The surface this binder covers is a mixed patch of strands, loops and a short stretch of helix, where aromatic rings and a methionine lie among acidic side chains. It belongs to the USP domain of ubiquitin carboxyl-terminal hydrolase 20 from Arabidopsis thaliana.

The target sequence: AGLWNLGNSCFLNSVFQCFTHTVPLIESLLSFRYEVPCHCGNEFFCVIRAIRYHIEAALRPERCPIAPYFFFDNLNYFSPDFQRYQQEDAHEFLQAFLEKLEICGSDRTSFRGDITSQDVFSGRLISGLRCCNCDYVSETYEKSVGLSLEIEDVDTLGSALESFTRVEKLDEQLTCDNCNEKVSKEKQLLLDKLPLVATFHLKRFKNNGLYMEKIYKHVKIPLEIDLQPYMRNIQENEVSTKYHLYALVEHFGYSVAYGHYSSYVRSAPKIWHHFDDSKVTRIDEDMVLSQDSYILFYARE

The starting design, a helical minibinder of 70 residues: GLSMAEIALKIYKELMELLEQAPDTSNVQYMRSQVKEEYDKLKENPDTPDENIAGIVIQLKGKTERVLEQ

Predicted starting complex, target first:
């Protein structure tokens, strides 16, 4: 179903269309038994109950648009900077929503209180820092909810991921804890634990010191991608590293404040729809691949 | 000189003409309707900031080129 624009709320609408087509999220939320009060700090608004209600309404066979007033009226729950009638960055909203969803789920008192125990959107990165003098490697694990990818110097999603995981020599010299000398170090980020749903944020908005600038270039995206080449080790065969595209968010226009978000979502095998607030239009799969994506949603096969 | 809006409206007409001359596939029809929608929006909202008009033009030109290359 389409979603009414309640006043510069296309960022919310586009993200929610992606959520209502995220199978592992839907399965988790609809199987969730919410028997205790939420302790997420707002006794009048529970993000889990709100998203469950929204999903149930969105899955009804009626084709009338839905007005997501529960979320629109409570935008400040997700961030003190969010207000009704102000257009926000869809990626910032996505991150804030997922953060609150995880907090709300983890605050439950039941022993089953991990609606996100497998973290539908969360993965883990490993950051390696190698001393160029003694070859000692310092490793740090980092939780990640999606990846934010630089696109200025790449033309494809694969190249953006290669660049993200490339060894980078640091400009400044640092003291090595192993050899105790001031040395050059090399940094590398690699994927360690893959999420059920991989999100890729294409960094189109950059500050050039005077004003925000948008990168308009088309980034070629595949219907299927294997994340194995970007992982630390090529060993685990129990969990697939192959992902398929099922949704994307597009930003159309100059800036967050003077642009528009919409989403393209796979509703059934080879059947895609363009969700532009209340307007829903069927679209061919290869036309989806021609769009200027901003946030990509890939589900693990 | 033409204003940014007048330049954009001319570009949109040219894009629609290019799409009309292309083989009439479902993708071409979709793209033509998208350009027409933006054309109509701009005609009804001439006060659209120049920067936003330019961004829309860039994106519609790029999308049209990719459709025509198919």
């Amino acid at each position: 179903a389409g979603l009414w624009n309640l006043g510069n709320s296309c960022f919310l609408n586009s993200v929610f269309q992606c959520f209502t087509h995220t199978v592992p999220l839907i399965e988790s939320l609809l199987s969730f038994r919410y028997e205790v009060p939420c302790h997420c700090g707002n006794e009048f608004f529970c993000v889990i109950r709100a998203i469950r209600y929204h999903i149930e309404a969105a899955l009804r066979p009626e084709r009338c648009p839905i007005a997501p007033y529960f979320f629109f009226d409570n935008l400040n729950y997700f961030s003190p900077d969010f207000q009704r009638y102000q257009q926000e960055d869809a990626h910032e909203f996505l991150q804030a929503f997922l953060e609150k969803l995880e907090i709300c789920g983890s605050d439950r008192t039941s022993f089953r209180g991990d609606i996100t125990s497998q973290d539908v959107f969360s993965g883990r990165l490993i950051s390696g820092l190698r001393c160029c003098n003694c070859d000692y490697v310092s490793e740090t694990y980092e939780k990640s909810v999606g990846l934010s990818l630089e696109i200025e110097d790449v033309d494809t999603l694969g190249s953006a991921l290669e660049s993200f995981t490339r060894v980078e020599k640091l400009d400044e010299q640092l003291t090595c804890d192993n050899c105790n000398e001031k040395v050059s170090k090399e940094k590398q980020l690699l994927l360690d634990k893959l999420p059920l749903v991989a999100t890729f944020h294409l960094k189109r908005f950059k500050n050039n010191g005077l004003y925000m600038e948008k990168i308009y270039k088309h980034v070629k995206i595949p219907l299927e991608i294997d994340l194995q080449p970007y992982m630390r080790n090529i060993q685990e065969n129990e969990v697939s590293t192959k992902y398929h595209l099922y949704a994307l968010v597009e930003h159309f226009g100059y800036s967050v404040a003077y642009g528009h978000y919409s989403s393209y979502v796979r509703s059934a095998p080879k059947i895609w729809h363009h969700f532009d607030d209340s307007k829903v239009t069927r679209i061919d799969e290869d036309m989806v691949l021609s769009q200027d994506s901003y946030i990509l949603f890939y589900a693990r096969e | 000189g033409l204003s940014m809006a007048e330049i954009a409206l001319k570009i949109y007409k040219e894009l629609m003409e290019l799409l009309e001359q292309a083989p009439d596939t479902s993708n071409v029809q979709y793209m033509r309707s998208q350009v027409k929608e933006e054309y109509d929006k701009l005609k009804e909202n001439p006060d659209t900031p120049d920067e936003n008009i330019a961004g829309i033009v860039i994106q519609l030109k790029g999308k049209t080129e990719r459709v025509l290359e198919q």

All structures and binding outcomes here are computed predictions, not measurements. Each design mutates the incumbent, the best binder so far. Positions up to 70 are the binder's, and residues numbered above 200 are the target's.

Bearing Q to W at position 34, the binder is predicted to bind the target more strongly. The glutamine, on helix 2, only grazes the target's H274, whereas tryptophan rests against F252 and plausibly buries more of that ring. Elsewhere, the binder's K63 gains a salt bridge to D292, while E37 loses both a salt bridge to K279 and an awkward approach to the like-charged D276. W34 is carried forward.

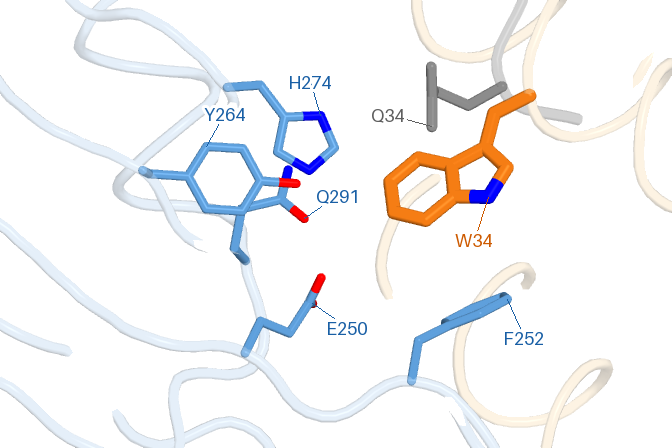
Q to W at position 34, with the old side chain in gray, the new one in orange and target residues, including F252 and H274, in blue. Each close-up shows one of several predicted models, with close polar atoms joined by dashes; the text goes by what most predictions agree on, which may be fewer bonds.

Introduced together, Y to N at position 30, E to I at 51, R to N at 66 and Q to R at 70 are a large setback for predicted binding. In the incumbent, Y30 hydrogen-bonds to H274 and covers I283 and M287, while R66 pairs with D292. Asparagine is probably too short for either job, but the variant cannot be placed reliably, so its contacts are unknown.

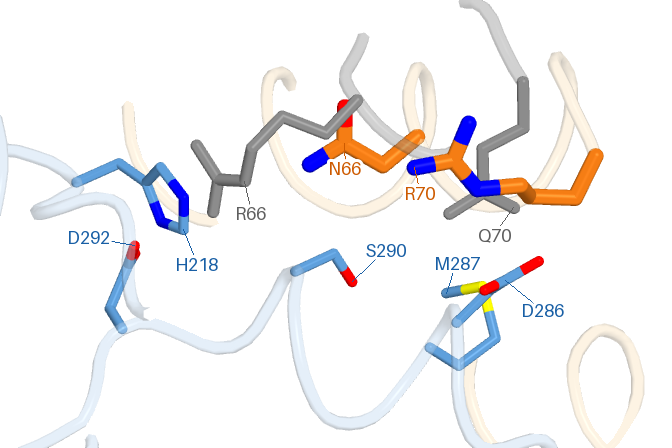
R to N at position 66 and Q to R at 70, near the target's H218, D286, S290 and D292.

The pairing of E to L at position 51 with R to L at 66 is worth a look, because it sharply impairs modelled binding. The original residues sit at opposite ends of helix 3, with E51 against Y254 and R66 bonded to H218, S290 and D292. Leucine cannot supply arginine's charge or hydrogen bonds, which may be why no convincing complex forms.

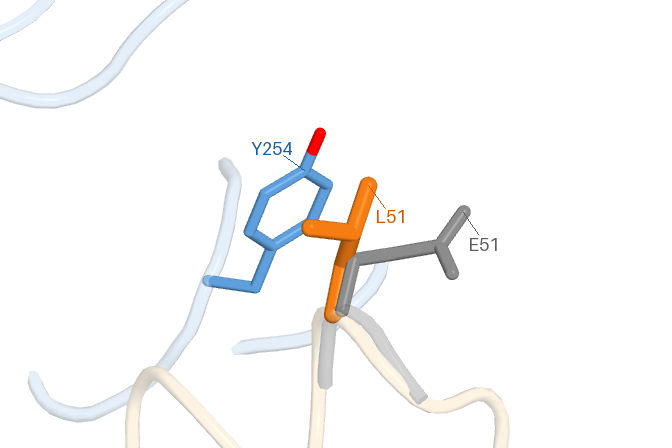
E to L at position 51 beside the target's Y254, with the variant laid onto the earlier design's pose.

The binder bearing N to Q at position 52 and G to A at 55 is expected to stick to the target better than the incumbent. N52 touches Y258; the longer glutamine also lies against Y254 and hydrogen-bonds to its backbone. Where glycine hardly reaches Y216, alanine's methyl group nestles against Y216, G253 and Y254, and it may steady helix 3 too. Both mutations are kept, though their contributions cannot be separated.

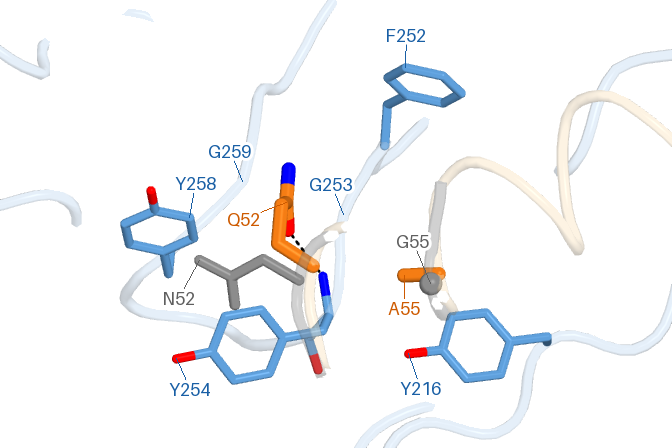
N to Q at position 52 and G to A at 55, among the target's Y216, G253, Y254 and Y258.

With E to K at position 38, E to D at 51, Q to M at 59 and R to M at 66, the binder is predicted to bind far less strongly. The incumbent's Q59, midway along helix 3, hydrogen-bonds to K214, D292 and the backbone of H251 and G253. Methionine is similar in size but lacks the amide behind that network. This is one possible cause among several, as the variant has no dependable pose.

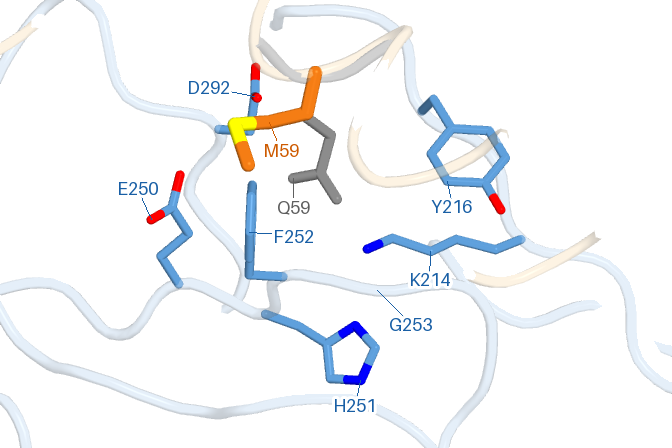
Q to M at position 59, overlaid on the earlier pose near the target's K214, H251, G253 and D292.

Made at once, S to K at position 26, N to L at 27, P to A at 49 and Q to A at 59 are a major setback for computed binding. No clear docking emerges. Besides removing the Q59 amide, the design replaces the side chains that hydrogen-bond to D284 and D286, so it may loosen helices 2 and 3 together.

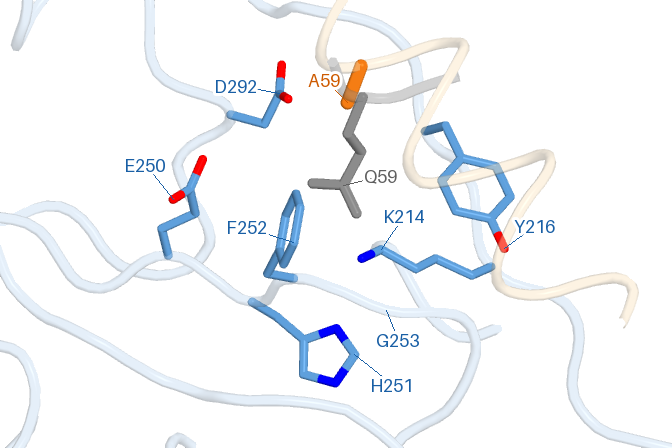
Q to A at position 59, overlaid on the earlier pose near the target's K214, Y216, F252 and D292.

Y to W at position 30 merits a look, because it leaves predicted binding about where it was. Tryptophan keeps the contacts with I283 and M287 and leans on Y264 and H274, but gives up tyrosine's hydrogen bond to H274. The extra packing seems to offset the lost bond, and the incumbent keeps Y30.

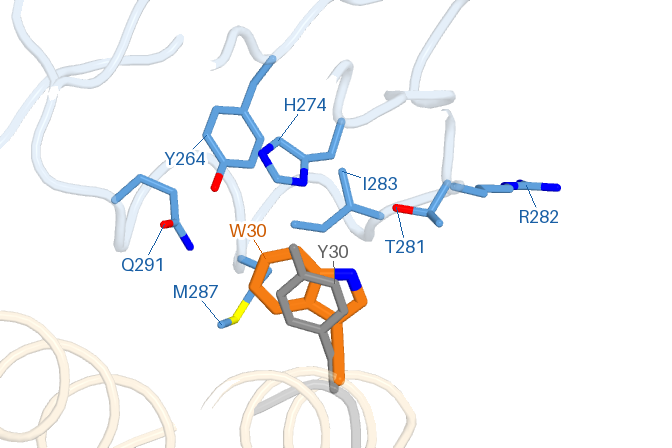
Y to W at position 30, with the target's Y264, H274, I283 and M287.

The binder carrying A to G at position 8, E to A at 20, A to K at 54 and E to K at 65 is modelled as sticking better than the incumbent. None of these sites, on helices 1 and 3, touches the target steadily before or after, so contacts do not explain the gain. A more positive net charge might suit this acidic patch, but that is conjecture. All four mutations go forward.

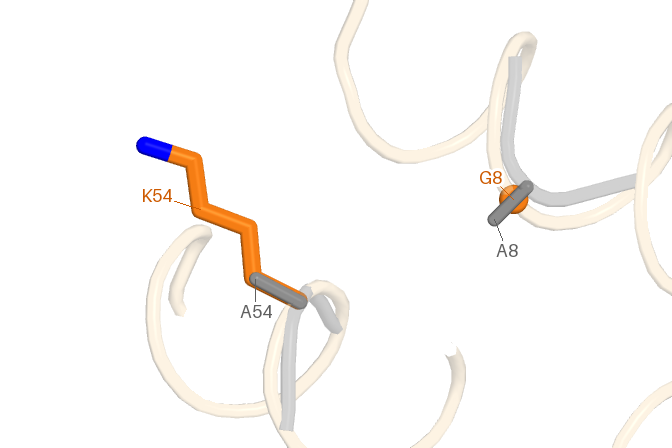
A to G at position 8 and A to K at 54, with no target residue close enough to draw.

Bearing M to Q at position 31, W to Y at 34, A to G at 55 and K to E at 65, the binder is expected to bind less strongly. Q31 still meets M287 and Y34 still meets F252, though these more polar side chains may cover them less well. Glycine surrenders alanine's snug fit, and the binder's K63 loses its salt bridge to D292. Several small losses may be adding up.

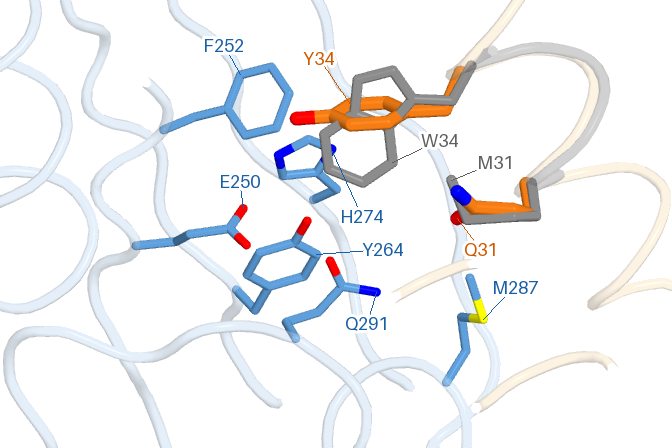
W to Y at position 34 and M to Q at 31, near the target's F252, H274 and M287.

Introduced into the incumbent, E to K at position 38, E to D at 51, A to G at 55 and R to N at 66 are a heavy blow to predicted binding. The original residues touch F252, Y254, Y216 and D292, among others. Shortening side chains all along helix 3 could weaken that hold, although there is no trustworthy structure to confirm it.

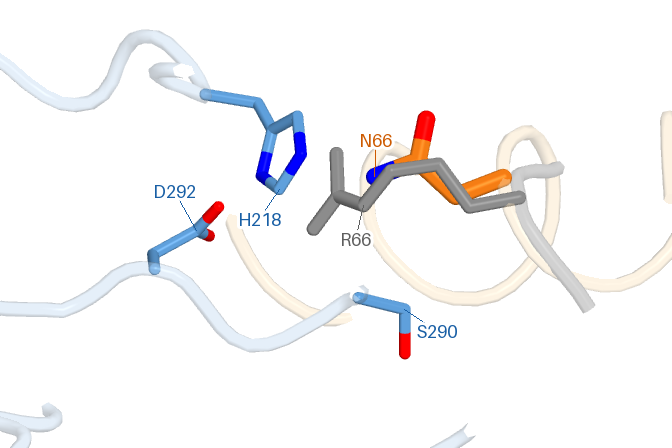
R to N at position 66, with the target's H218, S290 and D292.

Combining N to K at position 27 with E to Y at 51 is worth a look, because it greatly impairs computed binding. Locally, both appear attractive: K27 turns a hydrogen bond with D286 into a salt bridge, and Y51 reaches Y258 as well as Y254. However, the binder's Q52 stops packing against Y254 and Q59 loses its bond to D292. These shifts hardly explain so large a drop, a reminder that new contacts need not make a better design.

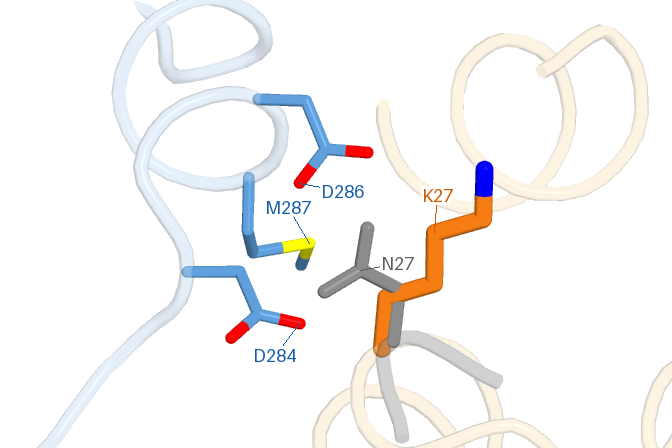
N to K at position 27, beside the target's D284, D286 and M287.

The binder bearing Y to W at position 30 and E to A at 44 is predicted to stick about as well as the incumbent. W30 again exchanges the H274 hydrogen bond for wider packing, and position 44 has no lasting target contact either way. Q59 loses its bond to D292 here too, suggesting that this bond alone is dispensable. Neither mutation is kept.

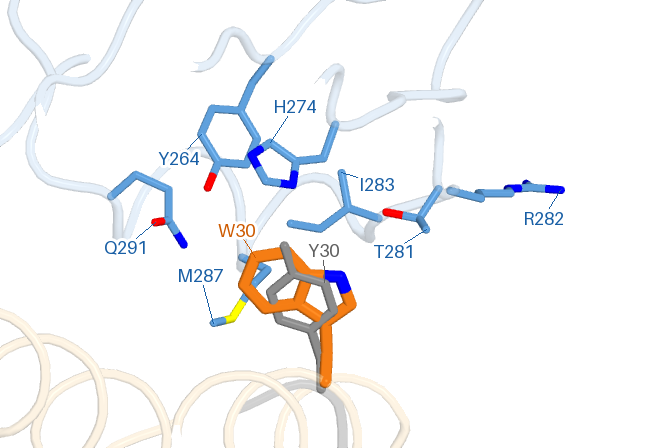
Y to W at position 30, among the target's Y264, H274, I283 and M287.

With Y to E at position 30, E to D at 37, K to R at 63 and R to F at 66, the binder is modelled as binding much less strongly. It finds no settled position on the target. The incumbent's K63 forms salt bridges with E250 and D292, and arginine keeps the charge but alters the shape. Putting a carboxylate near I283 and M287, or removing the charge at 66, could matter as much or more.

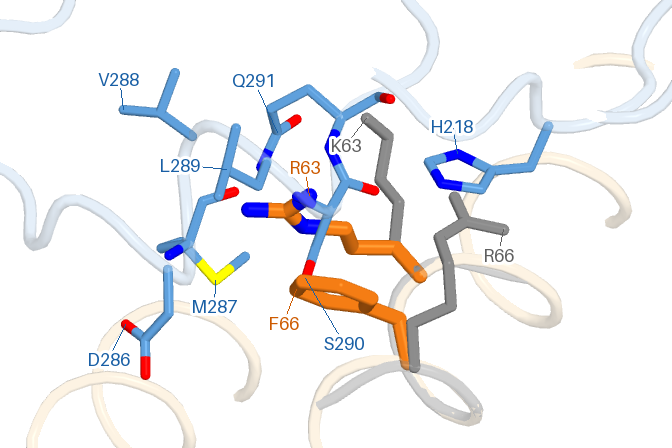
K to R at position 63 and R to F at 66, overlaid on the earlier pose near the target's H218, S290 and Q291.

Taken together, E to Q at position 37, L to Y at 60, K to L at 63 and Q to Y at 70 are a severe setback for expected binding. Leucine at 63 cannot pair with E250 or D292, and tyrosine may be too bulky where L60 meets F252. Both ideas rest on the incumbent's contacts, because the variant's placement is uncertain.

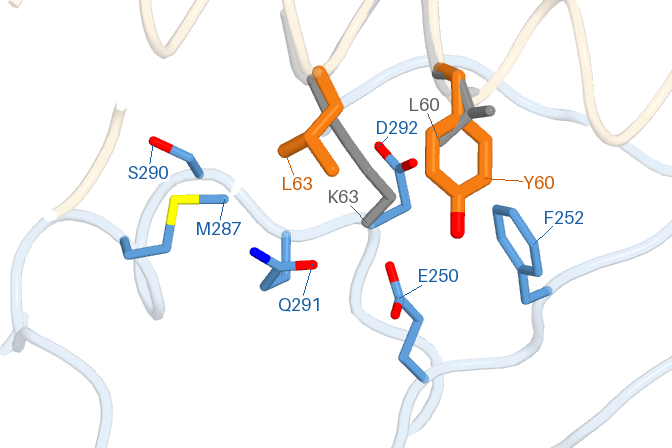
K to L at position 63 and L to Y at 60, overlaid on the earlier pose near the target's E250, F252 and D292.

The set of N to R at position 27, Y to R at 30, Q to D at 59 and K to S at 63 deserves a look, because it badly impairs predicted binding. No reliable complex results. Aspartate at 59 would bring negative charge toward the target's D292 just as the balancing lysine disappears, a plausible source of repulsion, though the helix 2 mutations may also contribute.

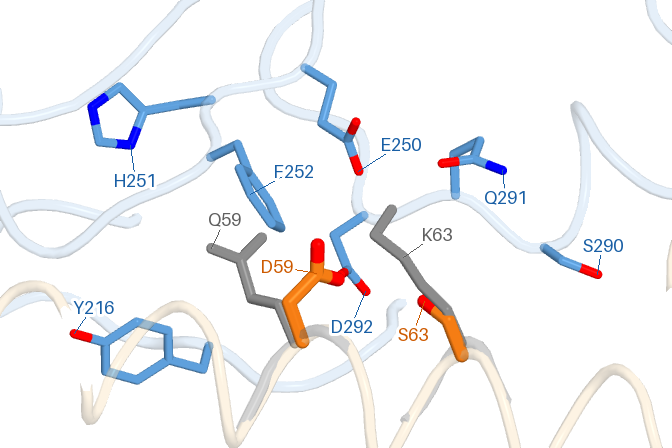
Q to D at position 59 and K to S at 63, overlaid on the earlier pose near the target's E250, F252 and D292.

The binder bearing only R to I at position 66 is expected to stick worse than the incumbent. Isoleucine still lies against H218 and S290, but the hydrogen bonds to them and the salt bridge to D292 are gone, which suggests that arginine's charged tip matters. The drop is smaller than in the combined designs that replace R66, so their other mutations, or their different residues at 66, probably add to the damage.

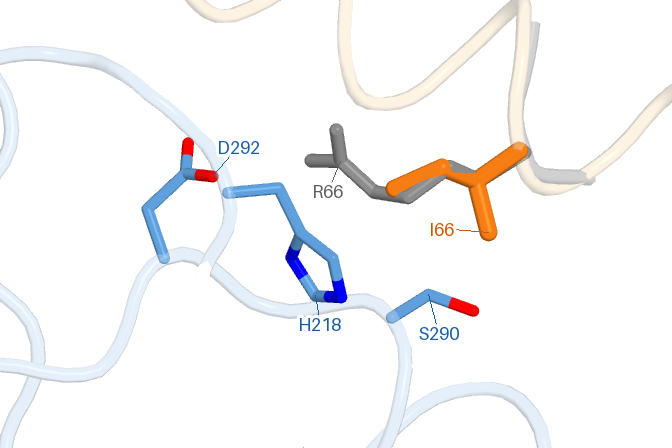
R to I at position 66, with the target's H218, S290 and D292.

Bearing just Y to W at position 30, the current binder is predicted to bind with essentially unchanged strength. Once more the larger ring adds contact with Y264 and forfeits the hydrogen bond to H274, while Q59 lets go of D292. The site appears to accept either aromatic residue, and Y30 stays.

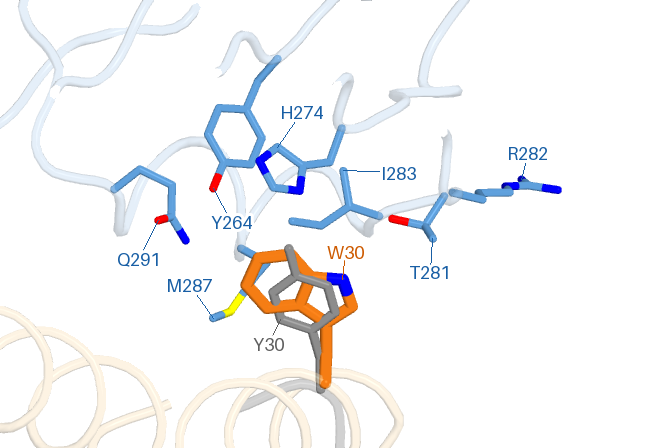
Y to W at position 30, next to the target's Y264, H274, I283 and M287.

The best design overall carries W34, Q52 and A55 at the interface, plus G8, A20, K54 and K65 away from it. It is predicted to bind far better than the starting design, and its interface is modelled with confidence.

Its sequence: GLSMAEIGLKIYKELMELLAQAPDTSNVQYMRSWVKEEYDKLKENPDTPDEQIKAIVIQLKGKTKRVLEQ

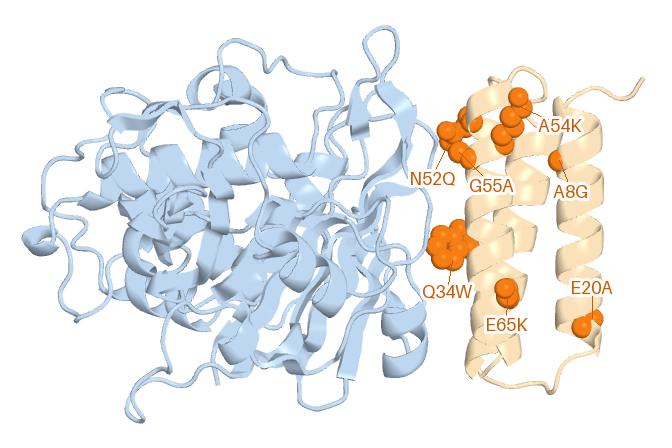
The whole final complex, with the target in pale blue, the binder in pale orange and the side chains that differ from the start as orange spheres.

The predictions favor a binder that covers this target's hydrophobic side chains closely. Tryptophan at 34 joins E38, I56 and L60 around the target's F252. Glutamine at 52 and alanine at 55, as a pair, fit the loop bearing Y254 and Y258. An aromatic residue at 30, either tyrosine or tryptophan, covers I283 and M287, with M31 and V67 also meeting that methionine.

They also favor polar partners along helix 3 for the region around the target's E250 and D292: an amide at 59, lysine at 63 and arginine at 66. Of these, only R66 is tested alone, so the case for Q59 and K63 rests on their contacts and on combined mutations. The changes to avoid are hydrophobic, short or acidic replacements at those sites, non-aromatic residues at 30, and lysine at 27 combined with tyrosine at 51, however appealing their new contacts look.